A minibinder for a YchJ-like middle NTF2-like domain-containing protein

The target is a YchJ-like middle NTF2-like domain-containing protein from Gammaproteobacteria, possibly one domain of a longer chain.

Target sequence: MLKEVYCPCTQERLYHNCCQPYHNYTKRPNSAEQLMRSRYSAYALNLIDYIIKTWDPSTCPHFSTNKTHNTQWVKLIINRSWENKATHEAFVDFDAFYEQEGQMHRMHEISRFTKKDGGWLYLDGKVS

Starting minibinder, 64 residues, the first reference: LKEEIKKVLDKLPPEKAKEAIKKFREQFPDLKEGKKGLKKLLRFLSYYFIFYINGLEFEDFFHQ

A model of the two together, with the target as the first chain:
Amino acid sequence: MLKEVYCPCTQERLYHNCCQPYHNYTKRPNSAEQLMRSRYSAYALNLIDYIIKTWDPSTCPHFSTNKTHNTQWVKLIINRSWENKATHEAFVDFDAFYEQEGQMHRMHEISRFTKKDGGWLYLDGKVS
Amino acid sequence: LKEEIKKVLDKLPPEKAKEAIKKFREQFPDLKEGKKGLKKLLRFLSYYFIFYINGLEFEDFFHQ
């Protein structure tokens, strides 16, 4: 049901005013944090093409797009973000919460991003 | 570093944790235990975990 859908990355703003313009390619993220939010929302909405297109080809793994189970992403908290100007990389430290089999779980990740030719790309992340 | 790896493995069902380690060894058969090896394992497990929780099947970790 998609009337008045809140964007997964905030649960406060409507999707069409938040991540939908990134997902339909009418806007590009202008920061690593913005890219990270749009990728979180893409995972939550199962927009796998967006995940692939925003992943740096040099670090993108091979994976099957066939879903094996459902996971519901519930909340995203961005703890901090920063840039390493010497390497032209940016980092986002976040907690994401998901529900699986009726249980709430927390994932922590420090994600790394790079900027190429006017666009941000995901490089990799460390989960804890 | 070993503590970080254990935390990620503990988040996976036991059979998935075993599968993840098996896949890592198959893709990096000559990688020695050590700081570099543990860092690479942690990156691999992070990808495996992210794909697992999103219901996607991680196939291999390809790069130079």
């Amino acid at each position: 049901m998609l009337k008045e859908v809140y964007c997964p990355c905030t649960q406060e703003r409507l999707y069409h005013n938040c991540c939908q313009p990134y997902h339909n390619y009418t806007k590009r993220p202008n920061s690593a944090e913005q890219l990270m939010r749009s990728r979180y929302s893409a995972y939550a909405l199962n927009l796998i093409d967006y995940i692939i297109k925003t992943w740096d080809p040099s670090t993108c793994p091979h994976f099957s797009t066939n879903k094996t189970h459902n996971t519901q992403w519930v909340k995203l908290i961005i703890n901090r973000s920063w840039e390493n100007k010497a390497t032209h990389e940016a980092f986002v430290d976040f907690d994401a919460f998901y529900e699986q089999e009726g249980q709430m779980h927390r994932m922590h990740e420090i994600s790394r991003f790079t900027k190429k030719d006017g666009g941000w790309l995901y490089l990799d992340g460390k989960v804890s | 570093l070993k503590e970080e790896i254990k935390k990620v493995l503990d988040k996976l069902p036991p059979e998935k944790a075993k599968e993840a380690i098996k896949k890592f060894r198959e893709q990096f058969p000559d990688l020695k235990e050590g700081k570099k090896g543990l860092k690479k394992l942690l990156r691999f497990l992070s990808y495996y975990f992210i794909f697992y929780i999103n219901g996607l099947e991680f196939e291999d970790f390809f790069h130079q």

The structures here, and every judgment of better or worse binding, come from a structure prediction model's own confidence in the interface; nothing has been measured in a laboratory.

The first design carries F51Y + D60G. Computed binding goes down, and the starting sequence remains the reference. In that reference, F51 sits on the binder's third helix against the target's W55, P61 and F63, while D60, on the binder's strand, pairs backbone to backbone with the target's H62 and also hydrogen-bonds to it through its side chain. The variant's pose is too uncertain to show which contacts survive. One plausible reason is that glycine has no side chain with which to keep the second bond to H62.

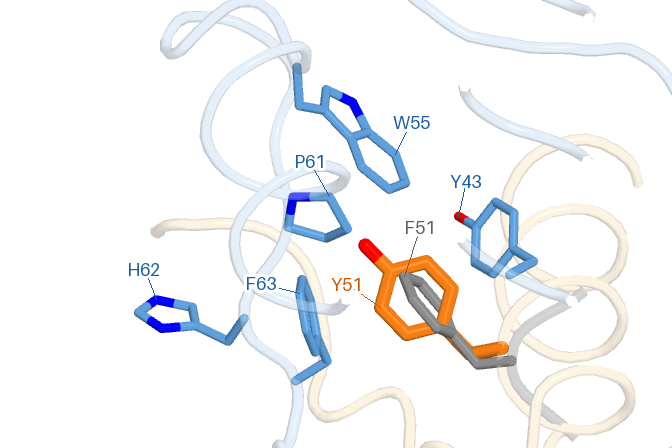
F51Y in close-up, with the old side chain in gray, the new one in orange and the target's W55, P61 and F63 among the residues in blue. Dashes in these pictures mark polar contacts in a single prediction; the description keeps to bonds found in a majority of the models.

N54Y + G55N comes next, and it underperforms the reference in silico, so the reference is unchanged. N54 lies at the end of the third helix, packed against the target's Y43 and W73, with a side-chain hydrogen bond to W73 and a backbone one to K67. G55, in the loop that follows, pairs with the backbone of the target's T68. The model does not place the variant reliably. Tyrosine is much larger than asparagine and may not fit the same space, though the two swaps cannot be told apart.

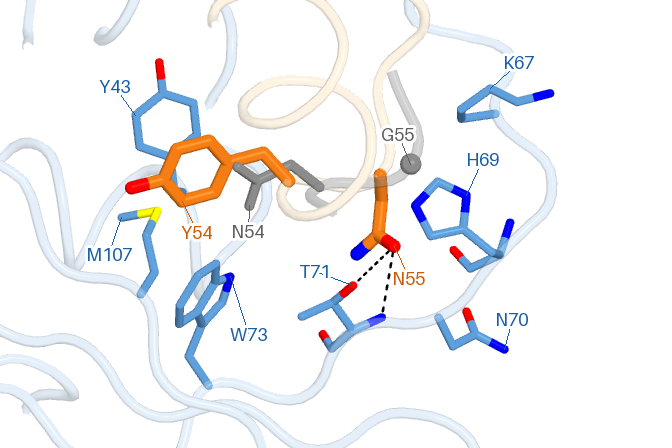
N54Y and G55N in close-up, with the target's Y43, K67 and W73 among the residues drawn.

With Y52N + L56S + E59V, the modelled interface deteriorates badly, and the reference stands. Y52 meets the target's H69, L56 fills a space between I48, F63 and T65 of the target, and E59 pairs with the backbone of the target's H62 while its side chain lies along H62, F63 and S64. No trustworthy arrangement emerges for the variant. Serine is smaller and more polar than leucine, which probably suits the greasy surroundings of position 56 poorly, but three swaps share the result.

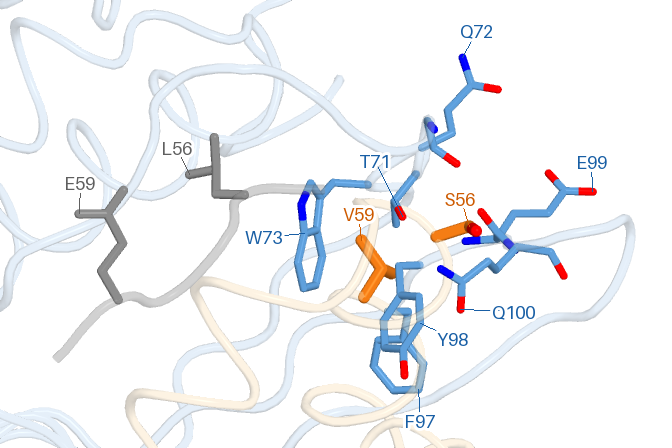
L56S and E59V laid onto the earlier design's pose, near the target's N70, T71, W73 and Y98.

The next design, K11N + L56V, is predicted to diminish binding, and the reference is kept. K11, on the binder's first helix, is only marginally in contact with the target's R106 and S128, whereas L56 is buried against I48, F63 and T65. The new contacts cannot be read with confidence. Valine remains hydrophobic but is smaller than leucine, so it may fill that space less well; the loss of lysine's charge could also contribute.

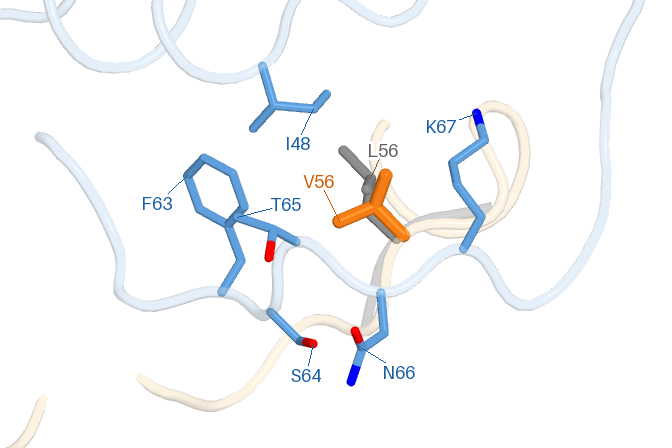
L56V in close-up beside the target's I48, F63, T65 and K67.

F51Y returns in F51Y + G55K, this time with a different partner. Predicted affinity falls, and the reference does not change. F51 again gives up a purely hydrophobic ring that rests on the target's W55, P61 and F63, and G55 gives up the smallest residue at a point of close backbone pairing with T68. The modelled pose is again unreliable. Tyrosine's added hydroxyl may be unwelcome in so greasy a setting, an inference that fits both designs carrying it without proving it.

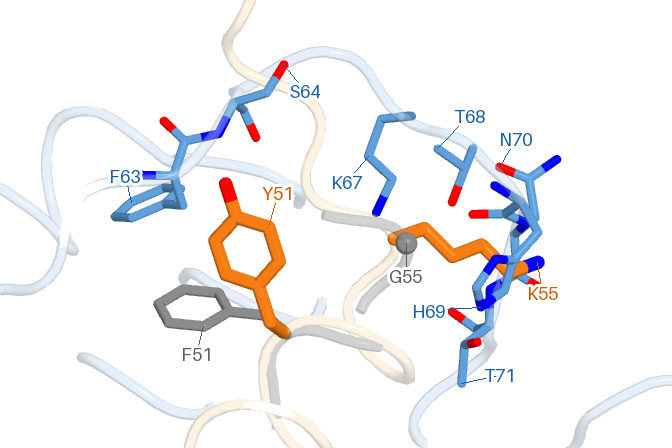
F51Y and G55K laid onto the earlier design's pose, with the target's F63, K67, T68 and H69 among the residues drawn.

K11R + I53G + E59Y fares far worse than the reference in the model, and is not carried forward. I53 is a helix residue whose side chain packs between the target's W73 and Y98 and whose backbone hydrogen-bonds to T71. K11 is peripheral, and E59 is the strand residue paired with H62. The variant has no dependable pose. Glycine removes the whole hydrophobic side chain at position 53, which is a likely contributor to the large drop, although E59Y and K11R are not excluded.

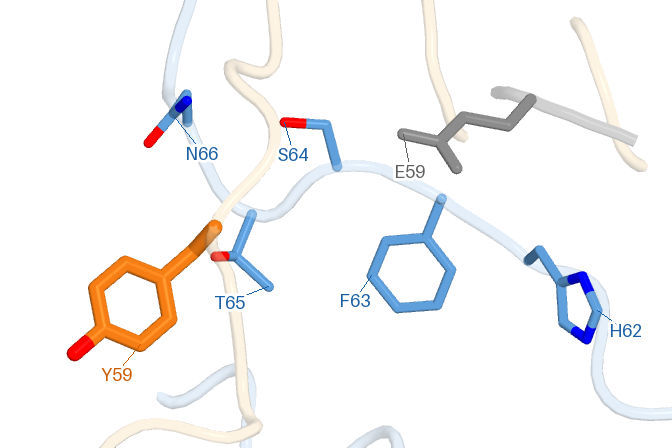
E59Y laid onto the earlier design's pose, near the target's H62, F63 and S64.

In Y47F + D60Y, one swap removes a hydroxyl and the other replaces an acid with an aromatic ring. Computed binding goes up, and this design becomes the reference. Y47, on the third helix, packs on the target's W55, P61 and D124 and hydrogen-bonds through its side chain to the backbone of L123; F47 keeps W55 and D124 but loses P61 and that bond. D60's bonds to H62 disappear, and Y60 has no steady contact of its own. Elsewhere, I53 gains T71 and L56 gains K67, while Y52 loses H69. These changes do not account for the improvement.

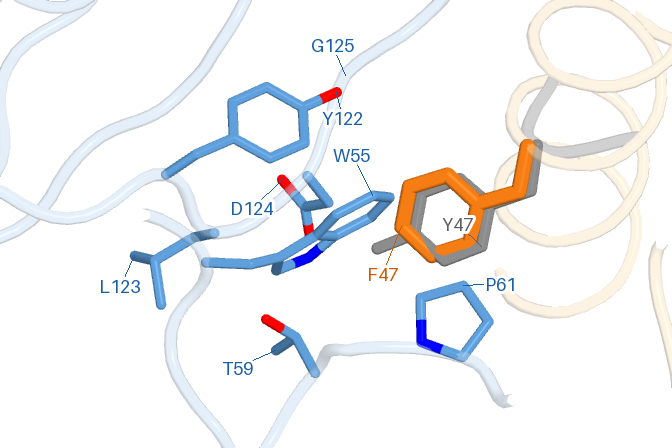
Y47F in close-up, with the target's W55, P61, L123 and D124 among the residues drawn.

S46T + F58I, added to that reference, outperforms it in silico and takes its place. S46 faces the target's V127 from the third helix, with a side-chain hydrogen bond to that residue's backbone. T46 loses the bond but still packs on V127, and I58 on the strand keeps F58's contact with P61. On the first helix, E4 now meets K126 and K11 hydrogen-bonds to the backbone of S128. R43 comes near the like-charged R112, L42 leaves K126 and I53 leaves T71. Threonine's extra methyl group may suit V127, but the swaps are not separated.

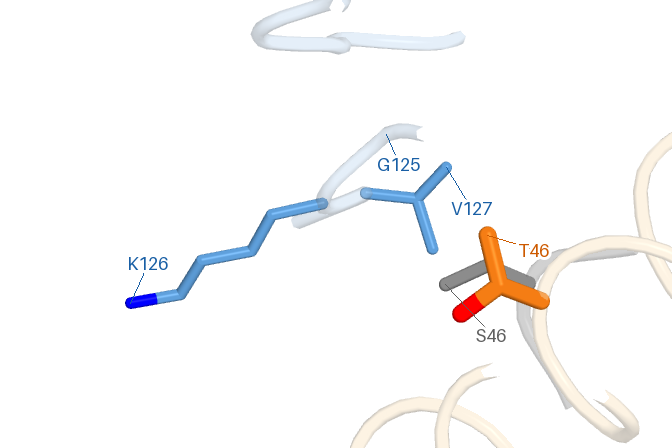
S46T in close-up next to the target's G125, K126 and V127.

F49Y + I53L + N54Y is a triple swap along the third helix. The modelled interface deteriorates sharply, so the reference holds. Y49 keeps V127 of the target but loses M107. L53 still packs on W73, Y98 and M107, yet its backbone no longer bonds to Q100. Y54 keeps its packing on Y43 and W73 while losing the hydrogen bonds to K67 and W73. G55's pairing also moves from T68 to N66, and E4 and F47 lose K126 and Y122, although E59 gains contacts with H62 and S64. The lost hydrogen bonds around position 54 are a reasonable explanation, if not an isolated one.

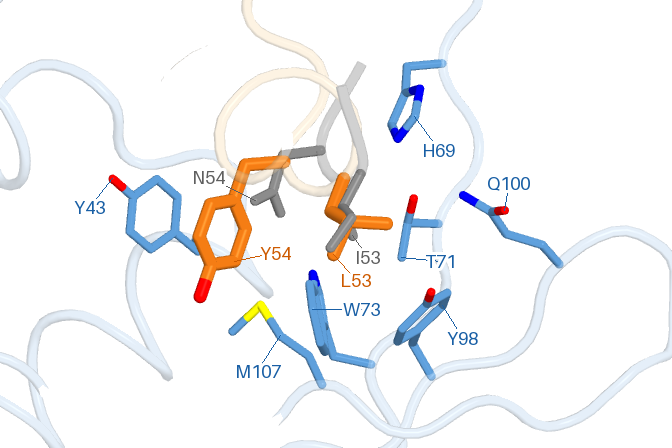
I53L and N54Y in close-up, with the target's Y43, W73, Y98 and M107 among the residues drawn.

I53V + N54L is also predicted to diminish binding greatly, leaving the reference in place. V53 keeps W73 and Y98 but gives up M107 and the backbone bond to H69. L54 still packs on Y43 and W73 and keeps its backbone bond to K67, but the side-chain bond to W73 is gone. Y52 gains H69; E4 loses its salt bridge with K126, and F47 loses Y122. Leucine cannot hydrogen-bond through its side chain, which probably costs something at position 54, alongside whatever valine's smaller size costs at 53.

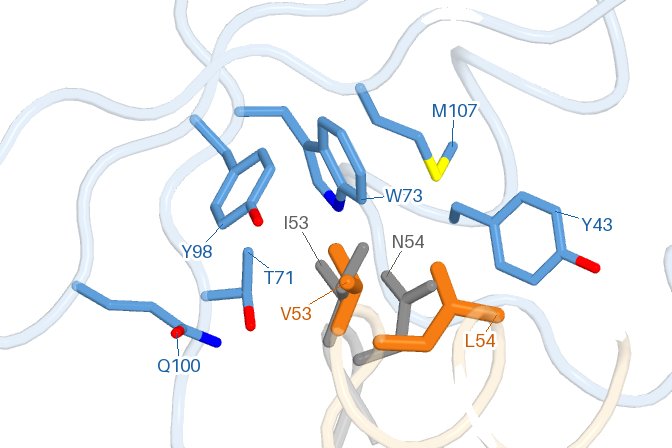
I53V and N54L in close-up, with the target's Y43, W73, Y98 and M107 among the residues drawn.

I50M + E59D underperforms the reference in the model, and is set aside. I50 touches the target's Y43, M107, E109 and Y122 only lightly, and M50 does much the same without M107. D59 keeps the backbone pairing with H62, but its side chain exchanges S64 for H62 while holding F63. E4 loses K126 and F47 loses Y122. Aspartate has the same charge as glutamate but a shorter reach, which may explain the lost S64 contact; whether that drives the result is unclear.

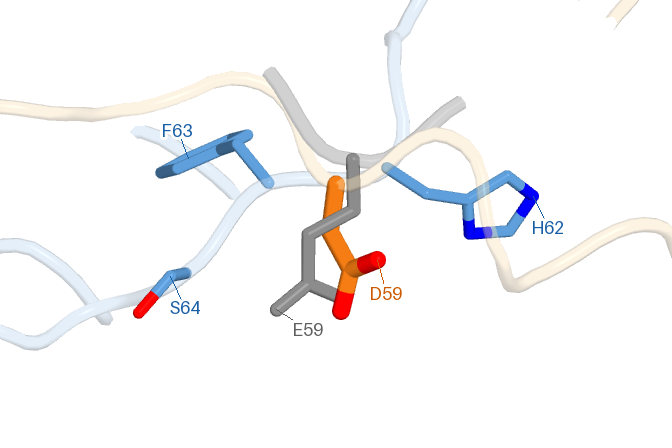
E59D in close-up beside the target's H62, F63 and S64.

With F49Y + F61I + F62L, predicted affinity rises, and the reference now includes all three swaps. Y49 keeps V127 and loses M107, as it did in the earlier triple swap. I61, near the binder's C-terminal end, makes only slight contact with P61, where F61 packed more fully. L62 packs on S58, which F62 merely grazed. F47, I53 and E59 lose contacts with Y122, Q100 and S64. Apart from L62, the interface becomes sparser, so the contacts do not explain the gain.

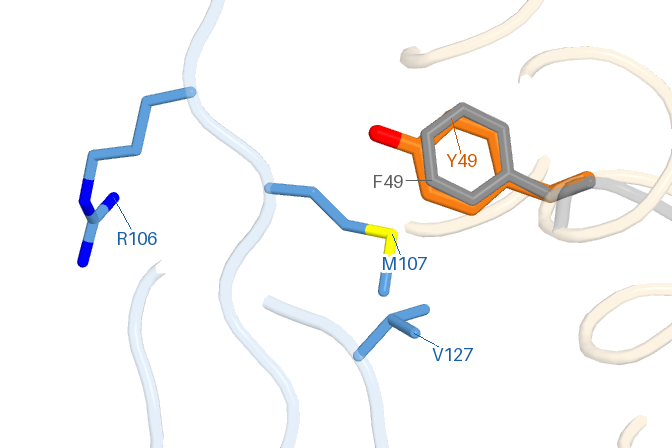
F49Y in close-up beside the target's R106, M107 and V127.

Y49F + I58E + E59Q reverses one recent swap and alters two neighbouring strand positions. Computed binding goes down steeply, and the reference stays. Before the swaps, Y49 packs on V127, I58 on P61, and E59 on H62 and F63 while pairing with H62's backbone. The variant's placement is not clear enough for a comparison. A charged glutamate is a poor match for the hydrophobic P61, a likely though unisolated part of the loss.

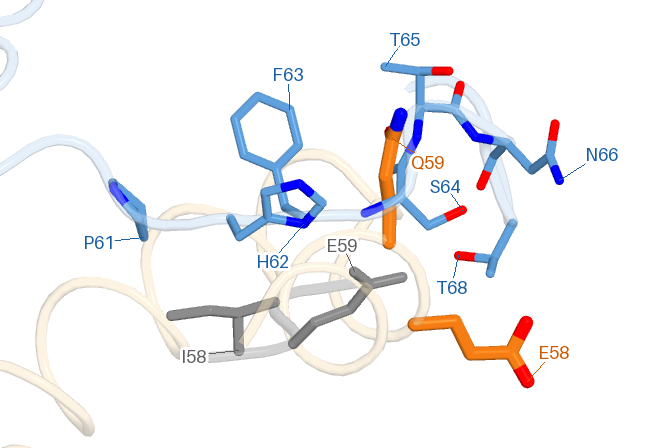
I58E and E59Q laid onto the earlier design's pose, with the target's P61, H62, F63 and S64 among the residues drawn.

I53S + I58V is far weaker than the reference by prediction, and is not kept. I53 at this stage packs on the target's W73, Y98 and M107, with backbone bonds to H69 and T71; I58 rests on P61. The model settles on no convincing pose. Serine is small and polar where the target offers two aromatic rings and a methionine, so I53S is the likelier source of the damage, with I58V a milder change in kind.

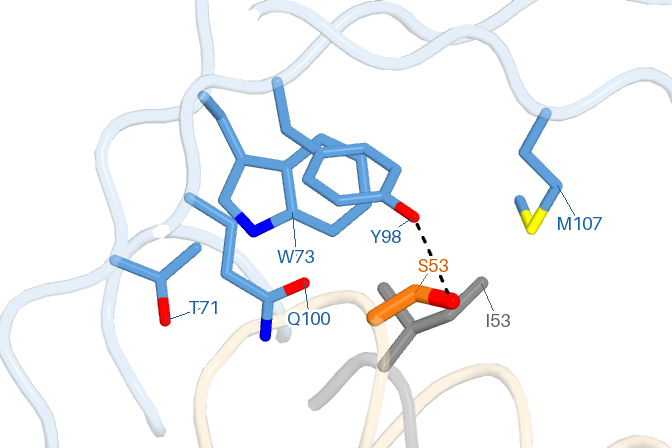
I53S in close-up, with the target's W73, Y98 and M107 among the residues drawn.

R43S + Y49P + L62Q leads to a severe drop in predicted affinity, and the reference is retained. R43, on the third helix, forms a salt bridge with the target's D124 and packs on T59, despite lying near the like-charged R112. Y49 packs on V127 and L62 on S58. The variant's contacts cannot be resolved. Serine has no charge with which to answer D124, which probably matters, but proline within a helix and glutamine at the loop are changes of consequence too.

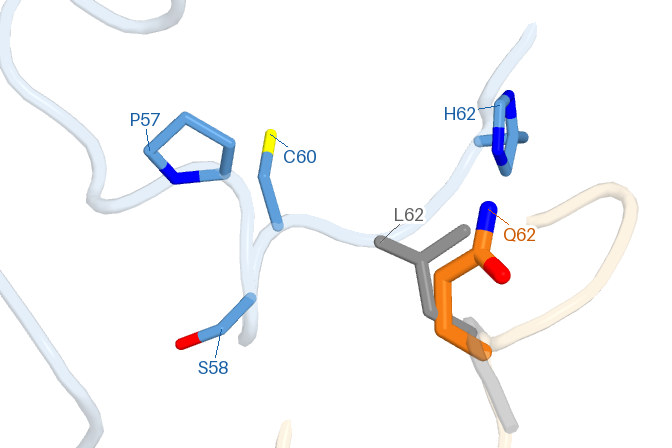
L62Q in close-up beside the target's P57, S58 and H62.

F51W + Y60L keeps an aromatic ring at one position and removes one at the other. The modelled interface deteriorates markedly, and the reference is unchanged. W51 still meets W55 and F63 and gains Y43, but loses P61. Y60 had by now come to pair with H62's backbone and pack on it; L60 loses the pairing and barely reaches H62. Nearby, L56 loses F63 and T65, and I58 loses P61. Tryptophan's greater bulk may disturb these neighbours, though Y60L may share the blame.

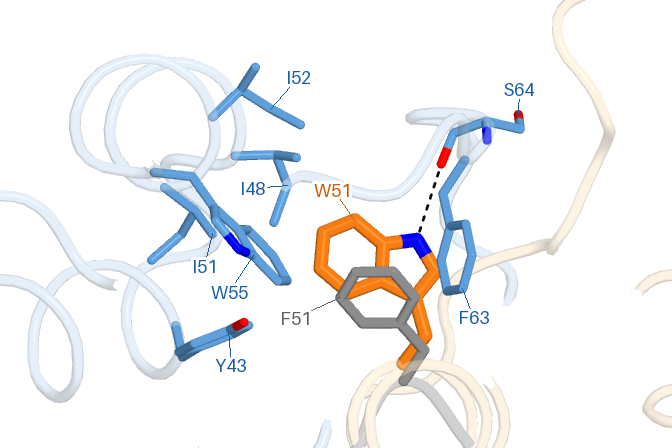
F51W in close-up, with the target's Y43, W55 and F63 among the residues drawn.

I53V + N54Y brings together two swaps seen before with other partners. It underperforms in silico, and the reference remains. V53 keeps W73, Y98, M107 and the bond to T71, but loses the backbone bond to H69. Y54 keeps Y43, W73 and the backbone bond to K67, and adds M107, yet its side chain no longer bonds to W73. Y49, Y52 and L56 gain M107, H69 and Y43, while E4, K11 and R43 lose their contacts with K126, V127 and T59. Extra packing evidently does not compensate in the model; the lost polar contacts may be why.

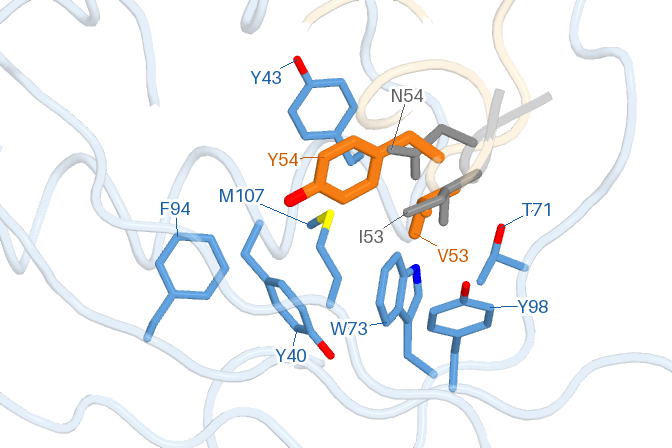
I53V and N54Y in close-up, with the target's Y43, W73, Y98 and M107 among the residues drawn.

R43H + E57M + Y60N is predicted to diminish binding heavily, and the reference is not replaced. H43 has only a faint contact with D124, and the salt bridge and the T59 packing are gone. M57 keeps E57's backbone pairing with S64. N60 keeps the pairing and packing with H62 and even adds a side-chain hydrogen bond. K11 loses V127. Since the strand contacts persist, the weakened charge pairing at position 43 is the likeliest cause, though not a proven one.

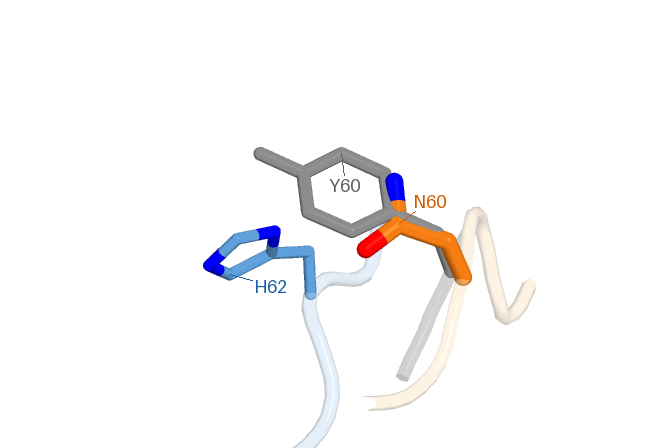
Y60N in close-up beside the target's H62.

The best design is therefore the reference reached with F49Y + F61I + F62L. It differs from the start by S46T, Y47F, F49Y, F58I, D60Y, F61I and F62L, and its predicted binding is far better than the starting design's.

Final sequence: LKEEIKKVLDKLPPEKAKEAIKKFREQFPDLKEGKKGLKKLLRFLTFYYIFYINGLEIEYILHQ

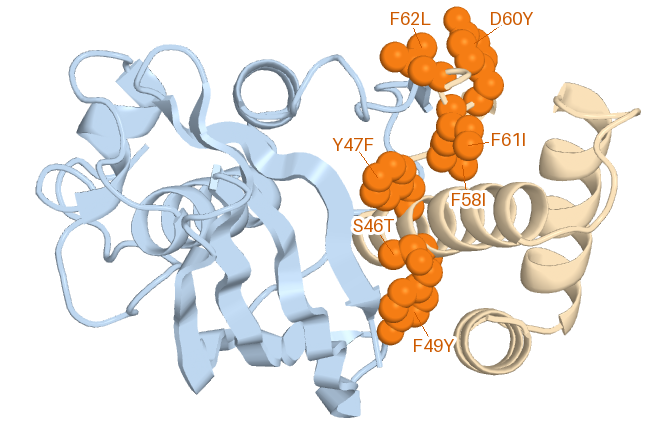
The whole final complex, with the target in pale blue, the binder in pale orange and the side chains that differ from the start as orange spheres.

What this target wants, according to the predictions, is a helix with a greasy face, a few well-placed polar contacts and a strand that pairs with its edge. At position 51 they favor phenylalanine against W55, P61 and F63; tyrosine and tryptophan both appear only in weaker designs. At 53 they favor isoleucine against W73, Y98 and M107, since glycine, serine, valine and leucine all accompany losses. Leucine at 56 suits the space by I48, F63 and T65 better than serine or valine appears to. Asparagine at 54 is worth keeping for its bond to W73, as neither tyrosine nor leucine replaces it. Arginine at 43 answers D124, and glycine at 55 allows close pairing with T68. On the strand, glutamate at 59 outlasts every alternative tried, and isoleucine at 58 suits P61, where a charge is best avoided. Threonine at 46, phenylalanine at 47, tyrosine at 60 and leucine at 62 all arrive in improved designs, but always in company, so their separate value is unknown. Tyrosine at 49 is less certain still, having appeared in both a better and a much worse design. Almost every lesson here rests on combined swaps, and testing them singly would be the way to firm them up.